User: The target is the bacterial tRNA threonylcarbamoyladenosine biosynthesis protein TsaE: MSLTLHLPDSDATVALGRALASILSRMDAPPALLLQGELGSGKTTLVRGFVESLPGAEAAEVSSPSFNICNLYPTSPGVAHFDLYRLEGMPPDDALFDSLEDPDTITVVEWIQFLPREMWPDQALFLEWTPSDTGRSLVLHAMGGAARDVVDALRPE

The starting nanobody is: EVQLVESGGGLVQPGGSLRLSCAASGFTRKSTWNGWFRQAPGQEREFVALIVRIFGIPDYEDSAKGRFTISRDNAKNTVYLQMNSLKPEDTGVYFCAAFDSTKPDDILYLYWGQGTQVTVSS

Modelled complex:
């Protein structure tokens, strides 16, 4: 199940991040957000919009956790933000899998393509950026029932 | 043709109120989520408010919380921004935005209105 959005600028990307936060924060078991796109595609911009929409965001300073294992944002629900850019064939830190198993934390993973598909969570919204002539094309792929509910909430009727 | 048209801007004193409207035309009734952004001269456009149709609790930037209310009238296909306790820093052009689809291609596009000026000064 998938949904395609056209994102002409960073305002559109922020708006999507905020919409996702509104939906996921109201779910009992929200899916992980798995992000795939080239450098500068808007992944961290979407994460910023997402985190800023959650209670507790005042204490959060969203940035890419390139050399850190993850950034933890003290929002409600909490957000664990991973960036796998430097994984380079090494196994991921156990912190990633601990976060994916924690029902009180929403896990957001940038550069998910560096994690083997057999290690991906069963419940995930997979966001895939591609360039377009007038901005970015973003495809949301729903993996599991929770992610399908998110896509359904965004889809026109 | 698809169009969003803002109205309700104007000049108001600090502490005053304004209600902005955003009328949609040429859209199907497949609207999903709507927002308001604002832009002061020489500044980047910034987020103000968002509402997702199905899950209904609005989202606001921090300074708008408790002062602004976004709402939607589906029968009129119109989105509103009620702005109370206005401050000089609220001055700017206010744009409504919608992610929606006008075709059966399942692609959501962002549409912008032309903007309405809000000026808060004595």
């Amino acid at each position: 199940m998938s949904l395609t959005l056209h994102l002409p600028d960073s305002d559109a990307t922020v708006a999507l991040g905020r919409a996702l936060a509104s939906i996921l924060s109201r779910m009992d078991a929200p899916p992980a957000l798995l992000l795939q796109g080239e450098l500068g595609s808007g992944k961290t911009t979407l994460v910023r919009g997402f985190v800023e929409s959650l209670p507790g965001a005042e204490a959060a300073e969203v940035s890419s956790p390139s050399f850190n294992i993850c950034n933890l944002y003290p929002t409600s629900p909490g957000v664990a933000h991973f960036d796998l850019y430097r994984l380079e064939g090494m196994p991921p830190d156990d912190a990633l899998f601990d976060s994916l198993e924690d029902p009180d934390t929403i896990t957001v993973v940038e550069w998910i393509q560096f994690l083997p598909r057999e290690m991906w969570p069963d419940q995930a919204l997979f966001l895939e950026w591609t360039p377009s002539d007038t901005g970015r094309s973003l495809v949301l792929h729903a993996m599991g029932g929770a992610a399908r509910d998110v896509v359904d909430a965004l889809r026109p009727e | 043709e698809v169009q969003l048209v803002e109205s309700g801007g104007g000049l108001v004193q600090p502490g005053g109120s304004l209600r902005l409207s955003c009328a949609a035309s040429g859209f199907t009734r497949k609207s999903t989520w709507n927002g308001w952004f604002r832009q002061a001269p020489g500044q980047e456009r910034e987020f103000v408010a968002l509402i997702v149709r199905i899950f209904g609790i609005p989202d606001y930037e921090d300074s708008a919380k408790g002062r602004f209310t976004i709402s939607r009238d589906n029968a009129k296909n119109t989105v509103y921004l009620q702005m109370n306790s206005l401050k000089p820093e609220d001055t700017g052009v206010y744009f409504c935005a919608a992610f929606d689809s006008t075709k059966p291609d399942d692609i959501l596009y962002l549409y912008w209105g032309q903007g309405t000026q809000v000026t808060v000064s004595s």

Advisor: All structures and binding effects discussed here are computed, not measured.

User: Briefly, what does V52W/I107L/Y109Q do to binding?

Advisor: It is predicted to impair it greatly. In the starting design, the binder's Val52 rests against target Ala19 and Ile23, while its Ile107 and Tyr109 meet target Thr4 and His6. The variant cannot be placed reliably, so its contacts are unknown. Tryptophan may be too bulky against that helix, but none of the changes is tested alone.

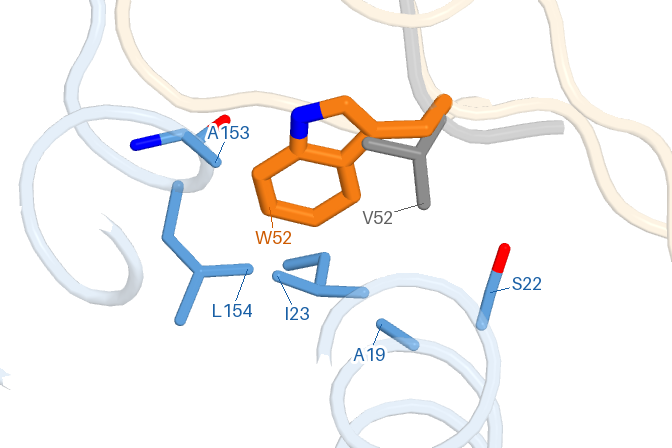
V52W overlaid on the starting pose near target Ala19 and Ile23, with the old side chain gray, the new one orange and target residues blue. Each close-up shows one of several predicted models, with close polar atoms joined by dashes; the description keeps to bonds found in a majority of the models.

User: Compared with the best design so far, does K30Q/R53K/I107L improve binding?

Advisor: No, predicted binding declines sharply. Binder position 30 stays peripheral, Lys53 gains a salt bridge to target Glu157, and Leu107 touches target Thr4 as isoleucine does. Elsewhere, the binder's Leu50 and Val52 lose target Ala19, and its Asp59 loses a salt bridge to target Arg18. A looser fit of CDR2 on the helix may be responsible, though why such mild changes would cause it is unclear.

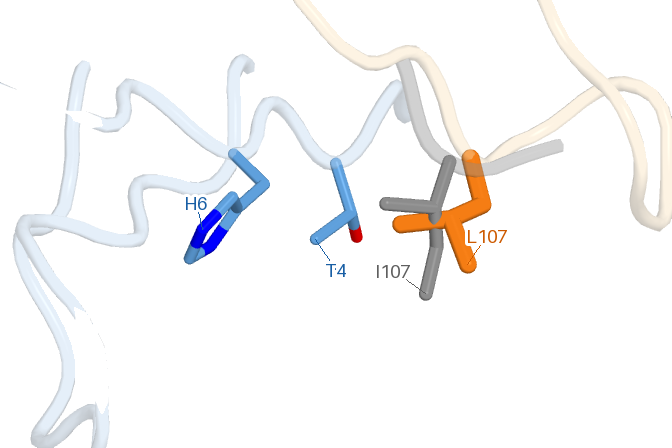
I107L beside target Thr4 and His6.

User: Predict the consequence of K30R/L108D for target engagement.

Advisor: Probably much weaker engagement. Leu108 in CDR3 pairs its backbone with target Thr4 and His6 and lays its side chain against target Leu3, Leu5 and Pro156. Aspartate keeps the pairing but leaves both leucines, and its charge plausibly suits this greasy patch poorly. Arg30 adds a backbone hydrogen bond to target Glu157, while binder Asp59 again loses its salt bridge.

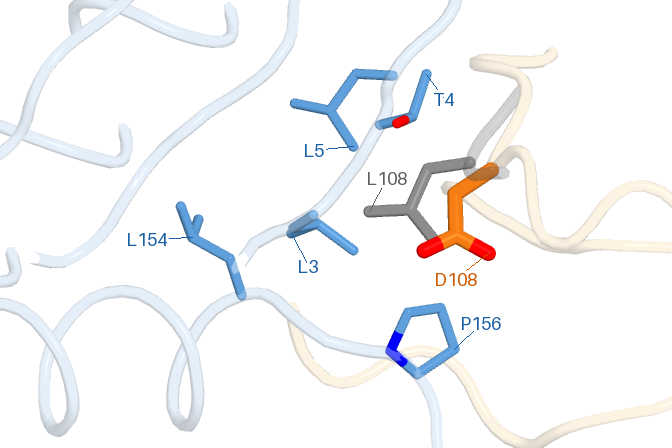
L108D among target Leu3, Thr4, Leu5 and Pro156.

User: Is the I54K/I57Y/L110F variant predicted to be the better binder?

Advisor: Yes, predicted better, and it becomes the best design so far. In CDR3, Phe110 spreads across target Pro8, Ala12 and Ala15, where leucine reaches only Ala12. In CDR2, Lys54 keeps the contact with target Ala153, reaches Glu157 and hydrogen-bonds to the backbone of Asp152, while Tyr57 takes over the contact with target Arg26. Broader packing and a positive charge near acidic residues could both help.

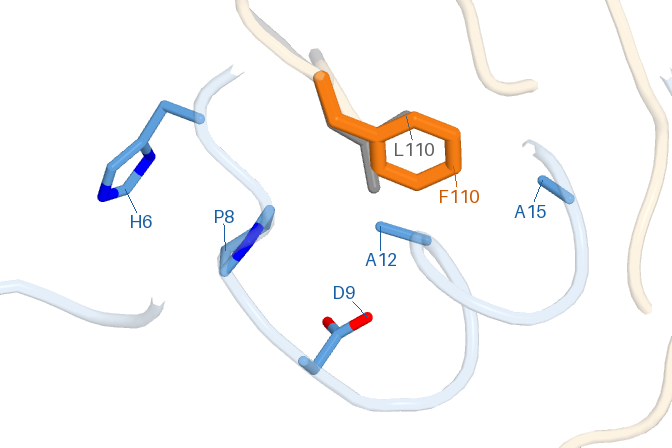
L110F with target Pro8, Ala12 and Ala15.

User: Does K30H/K54W/I107T strengthen the binder's hold?

Advisor: No, modelled binding gets weaker. Trp54 lies against target Glu157 but gives up lysine's contacts with Asp152 and Ala153. The smaller, more polar Thr107 retains target Thr4 but not Leu5. Either change might outweigh the backbone hydrogen bond that His30 gains with target Glu157.

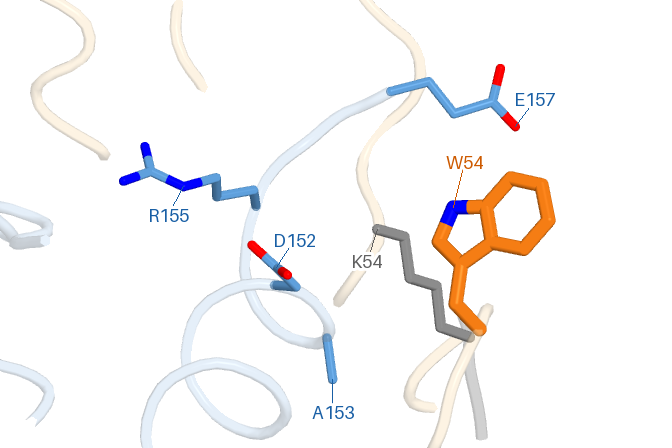
K54W near target Asp152, Ala153 and Glu157.

User: In short, how does K54W/Y57Q affect binding?

Advisor: It impairs it, by prediction. Trp54 again loses target Asp152 and Ala153, although it now hydrogen-bonds to Glu157. Gln57 touches target Arg26 as tyrosine does. Tryptophan is common to both setbacks, which makes it a suspect without isolating it.

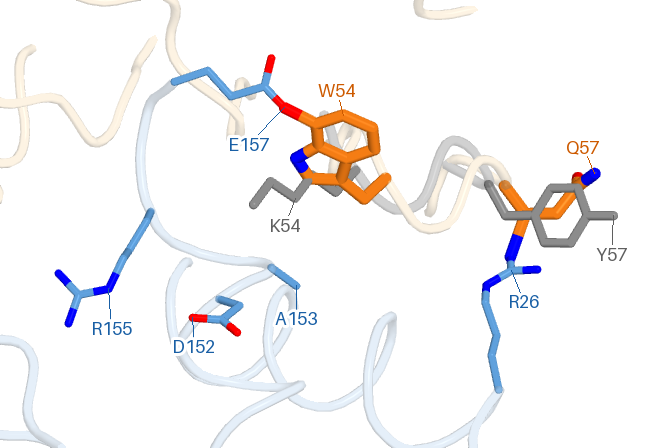
K54W/Y57Q with target Arg26, Asp152, Ala153 and Glu157.

User: Does K54Y/D100A bind better than the best design so far?

Advisor: No, predicted binding is on a par, so neither change is kept. Ala100 drops aspartate's faint contact with target Pro156. Tyr54 makes the same trade as tryptophan, so losing lysine's contacts is not necessarily costly. New hydrogen bonds elsewhere, including one between the backbones of binder Asp106 and target Thr4, may compensate.

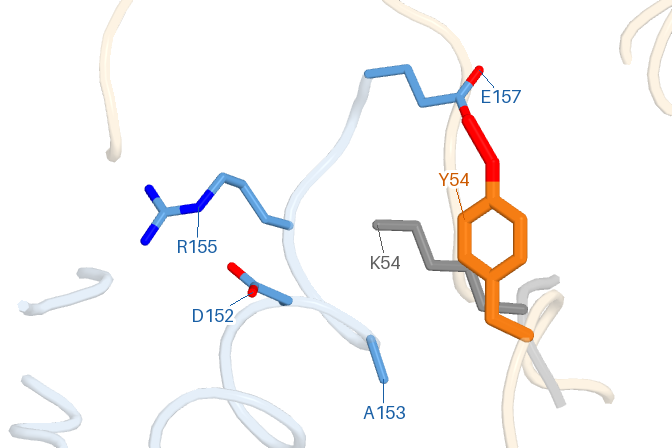
K54Y beside target Asp152, Ala153 and Glu157.

User: What should W33I/L108A do to target engagement?

Advisor: Stronger engagement is predicted, and both changes carry forward. In CDR1, Ile33 keeps tryptophan's contact with target Ala19 and exchanges Ala15 for Leu154. Ala108 gives up target Leu3 and Leu5 but preserves the backbone pairing, which binder Phe110 now extends at target His6. Binder Phe37 also reaches target Ala15. Smaller side chains may let the surfaces settle together.

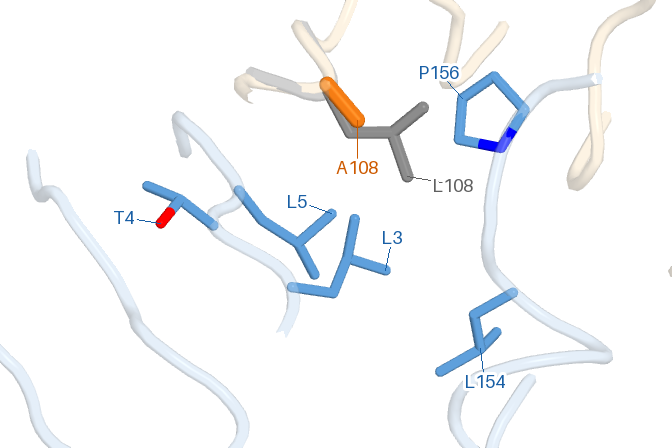
L108A next to target Leu3, Thr4, Leu5 and Pro156.

User: Is R53K/D59I/S101D expected to be the better binder?

Advisor: No, predicted worse. Asp59 in CDR2 forms a salt bridge with target Arg18 and a hydrogen bond with target Ser53. Isoleucine can make neither and simply leans on target Ser22 and Ser53. The binder's Lys53 and Asp101 keep their predecessors' contacts, so position 59 is the likeliest cause.

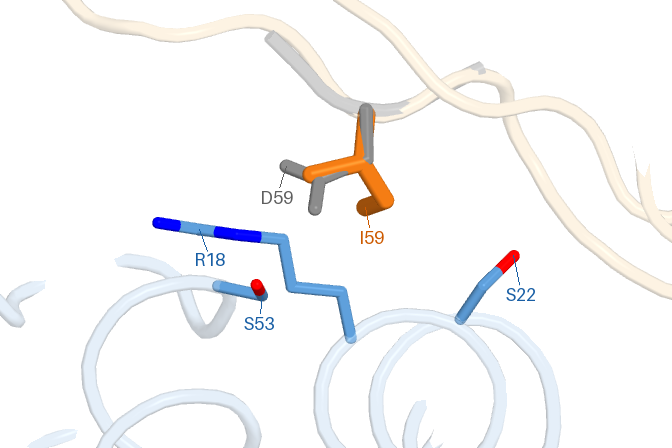
D59I with target Arg18, Ser22 and Ser53.

User: Does T32E/D59Q/A108Y tighten the hold on the target?

Advisor: No, computed binding weakens. Glu32 loses threonine's hydrogen bond to the backbone of target Leu154, and neutral Gln59 leaves target Arg18 and Ser53 for Ser22. Tyr108 regains target Leu3 and Leu5, but covering that patch apparently cannot make up the difference.

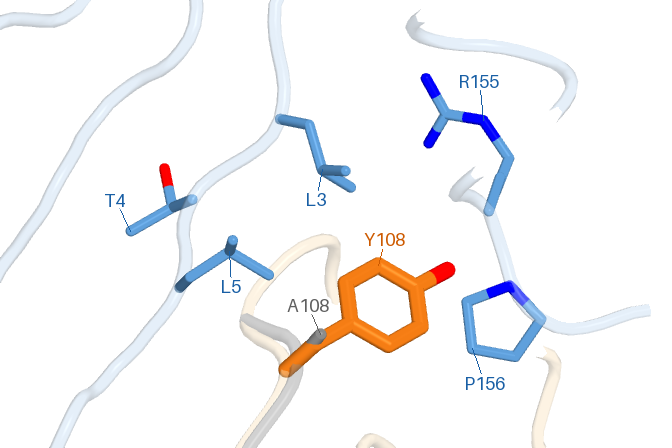
A108Y near target Leu3, Leu5 and Pro156.

User: Briefly, T32W/D59H and binding?

Advisor: A large predicted impairment. Trp32 keeps threonine's packing but not its hydrogen bond. His59 still bonds to target Ser53 but loses Arg18, and salt bridges from binder Arg45 and Lys54 to target Asp9 and Glu157 also vanish. Each replacement of Asp59 removes the charge facing Arg18, which suggests that this pairing matters.

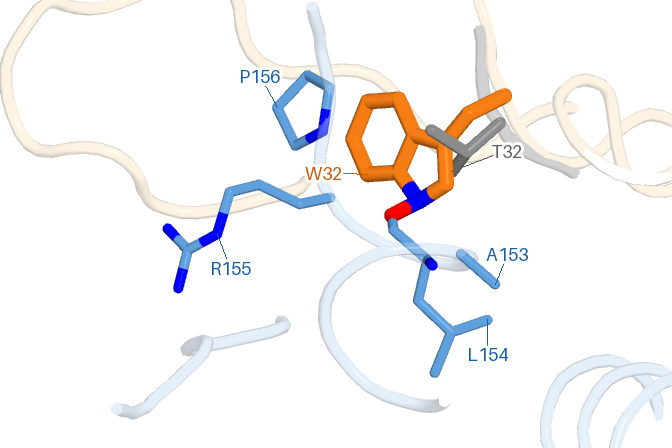
T32W beside target Leu154, Arg155 and Pro156.

User: Against the best design so far, does T32W/L50V/K54N improve binding?

Advisor: No, predicted binding is level, and the variant is not kept. Trp32 now reaches target Leu3 and Leu5, while Val50 trades target Ala15 and Ala19 for Arg18. Asn54 loses lysine's salt bridge but bonds to the backbone of target Arg155. Since Trp32 is tolerated here, D59H looks more responsible for the previous drop.

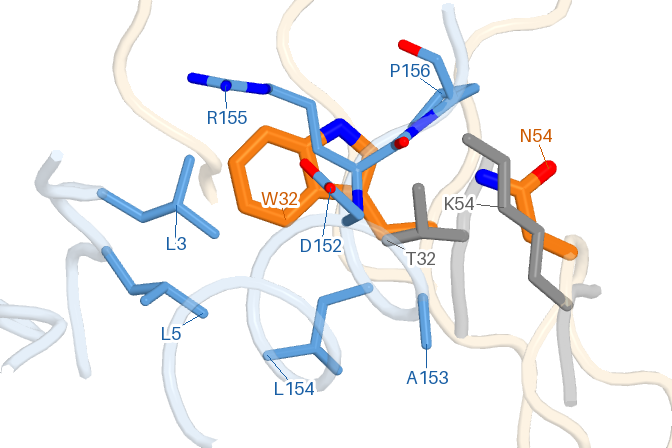
T32W/K54N among target Leu3, Leu5, Ala153, Arg155 and Pro156.

User: Is the R29N/Y57T/F110L variant predicted to bind better?

Advisor: No, predicted worse. Leu110 loses target Ala15 and the backbone bond with His6. Thr57 replaces packing against target Arg26 with a hydrogen bond, and Asn29 keeps arginine's contacts. Both aromatic rings arrive together in an earlier gain and leave together here, so one or both probably contribute.

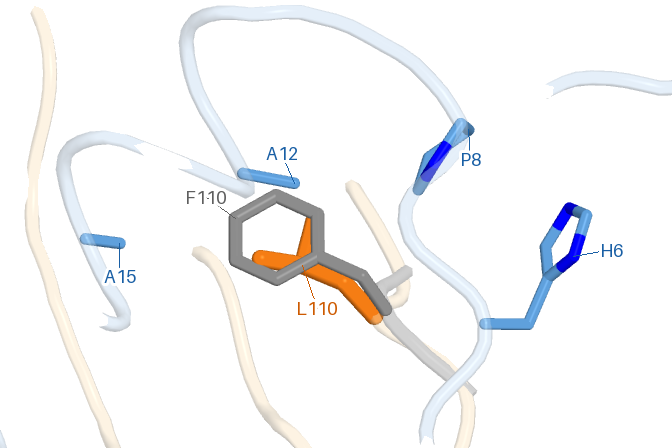
F110L with target His6, Pro8, Ala12 and Ala15.

User: Does R53E/F55Q/G56N strengthen binding?

Advisor: No, modelled binding stays roughly where it is, and the changes are dropped. Binder Glu53 loses arginine's salt bridge to target Glu157, Gln55 only grazes the target Ala153 that phenylalanine rests on, and Asn56 has no lasting partner. This stretch of CDR2 seems tolerant, though a new bond from Lys54 to the backbone of target Arg155 may offset some loss.

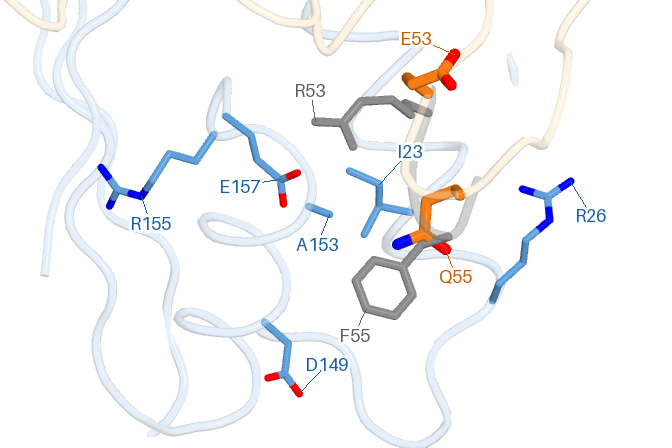
R53E/F55Q near target Ile23, Ala153 and Glu157.

User: Predict how R29K/V52I affects engagement.

Advisor: Probably no change, so the best design so far stands. Lys29 touches target Pro156 and Glu157 as arginine does, and Ile52 matches valine's contacts with target Ala19 and Ile23. The helix appears to accept one more carbon without rewarding it.

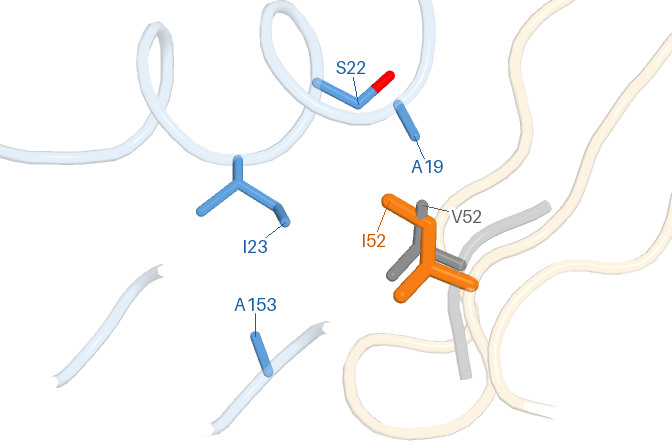
V52I beside target Ala19 and Ile23.

User: In brief, what does T32P/P58T/S101F do to binding?

Advisor: It is predicted to improve it, and all three changes are kept. In CDR3, Ser101 touches only target Pro156, whereas Phe101 also covers Leu3 and Arg155. Pro32 stays against target Leu154 and Arg155 without threonine's hydrogen bond, and Thr58 merely brushes target Arg26. Binder Tyr57 gains target Ile23, while Lys54 loses its polar bonds. Added nonpolar packing is a plausible explanation, though no single change can be credited.

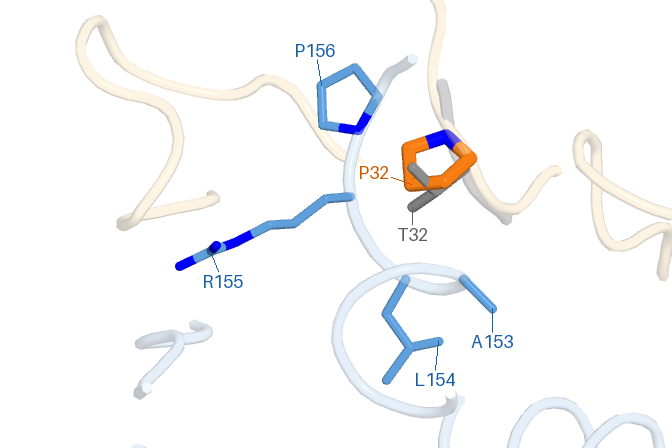
T32P with target Leu154, Arg155 and Pro156.

User: Which design is best overall?

Advisor: The one carrying T32P/W33I/I54K/I57Y/P58T/S101F/L108A/L110F, which has a confidently modelled interface and is predicted to bind far better than the start: EVQLVESGGGLVQPGGSLRLSCAASGFTRKSPINGWFRQAPGQEREFVALIVRKFGYTDYEDSAKGRFTISRDNAKNTVYLQMNSLKPEDTGVYFCAAFDFTKPDDIAYFYWGQGTQVTVSS

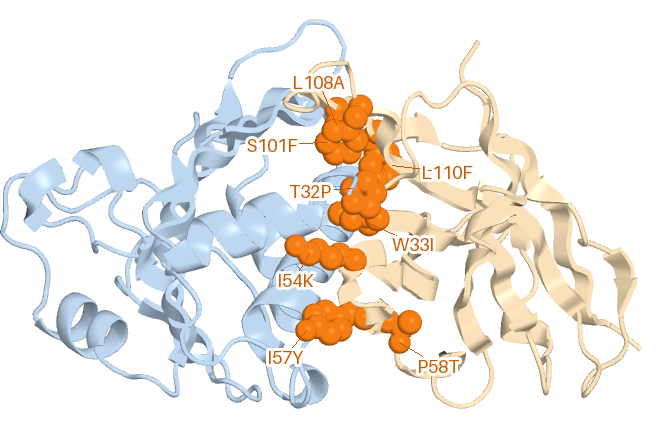
The final complex, with the target pale blue, the binder pale orange and the changed side chains as orange spheres.

User: What does this target want from a binder?

Advisor: The predictions favor a CDR3 whose backbone, at positions 106, 108 and 110, pairs with the target strand at Thr4 and His6. Alanine suffices at 108, while phenylalanines at 101 and 110 cover the surfaces around target Pro156 and Pro8. Against the target helix, they favor modest aliphatic side chains at binder positions 33, 50 and 52, tyrosine at 57, and aspartate at 59 facing target Arg18. Framework Arg45 complements target Asp9 and Asp11, though it is never varied.

The predictions argue against replacing binder Asp59, putting aspartate at 108, or placing tryptophan at 52 or 54. Variants that alter Ile107 also fare poorly, while positions 29, 55 and 56 look more forgiving. Because every variant combines changes, these preferences remain inferences.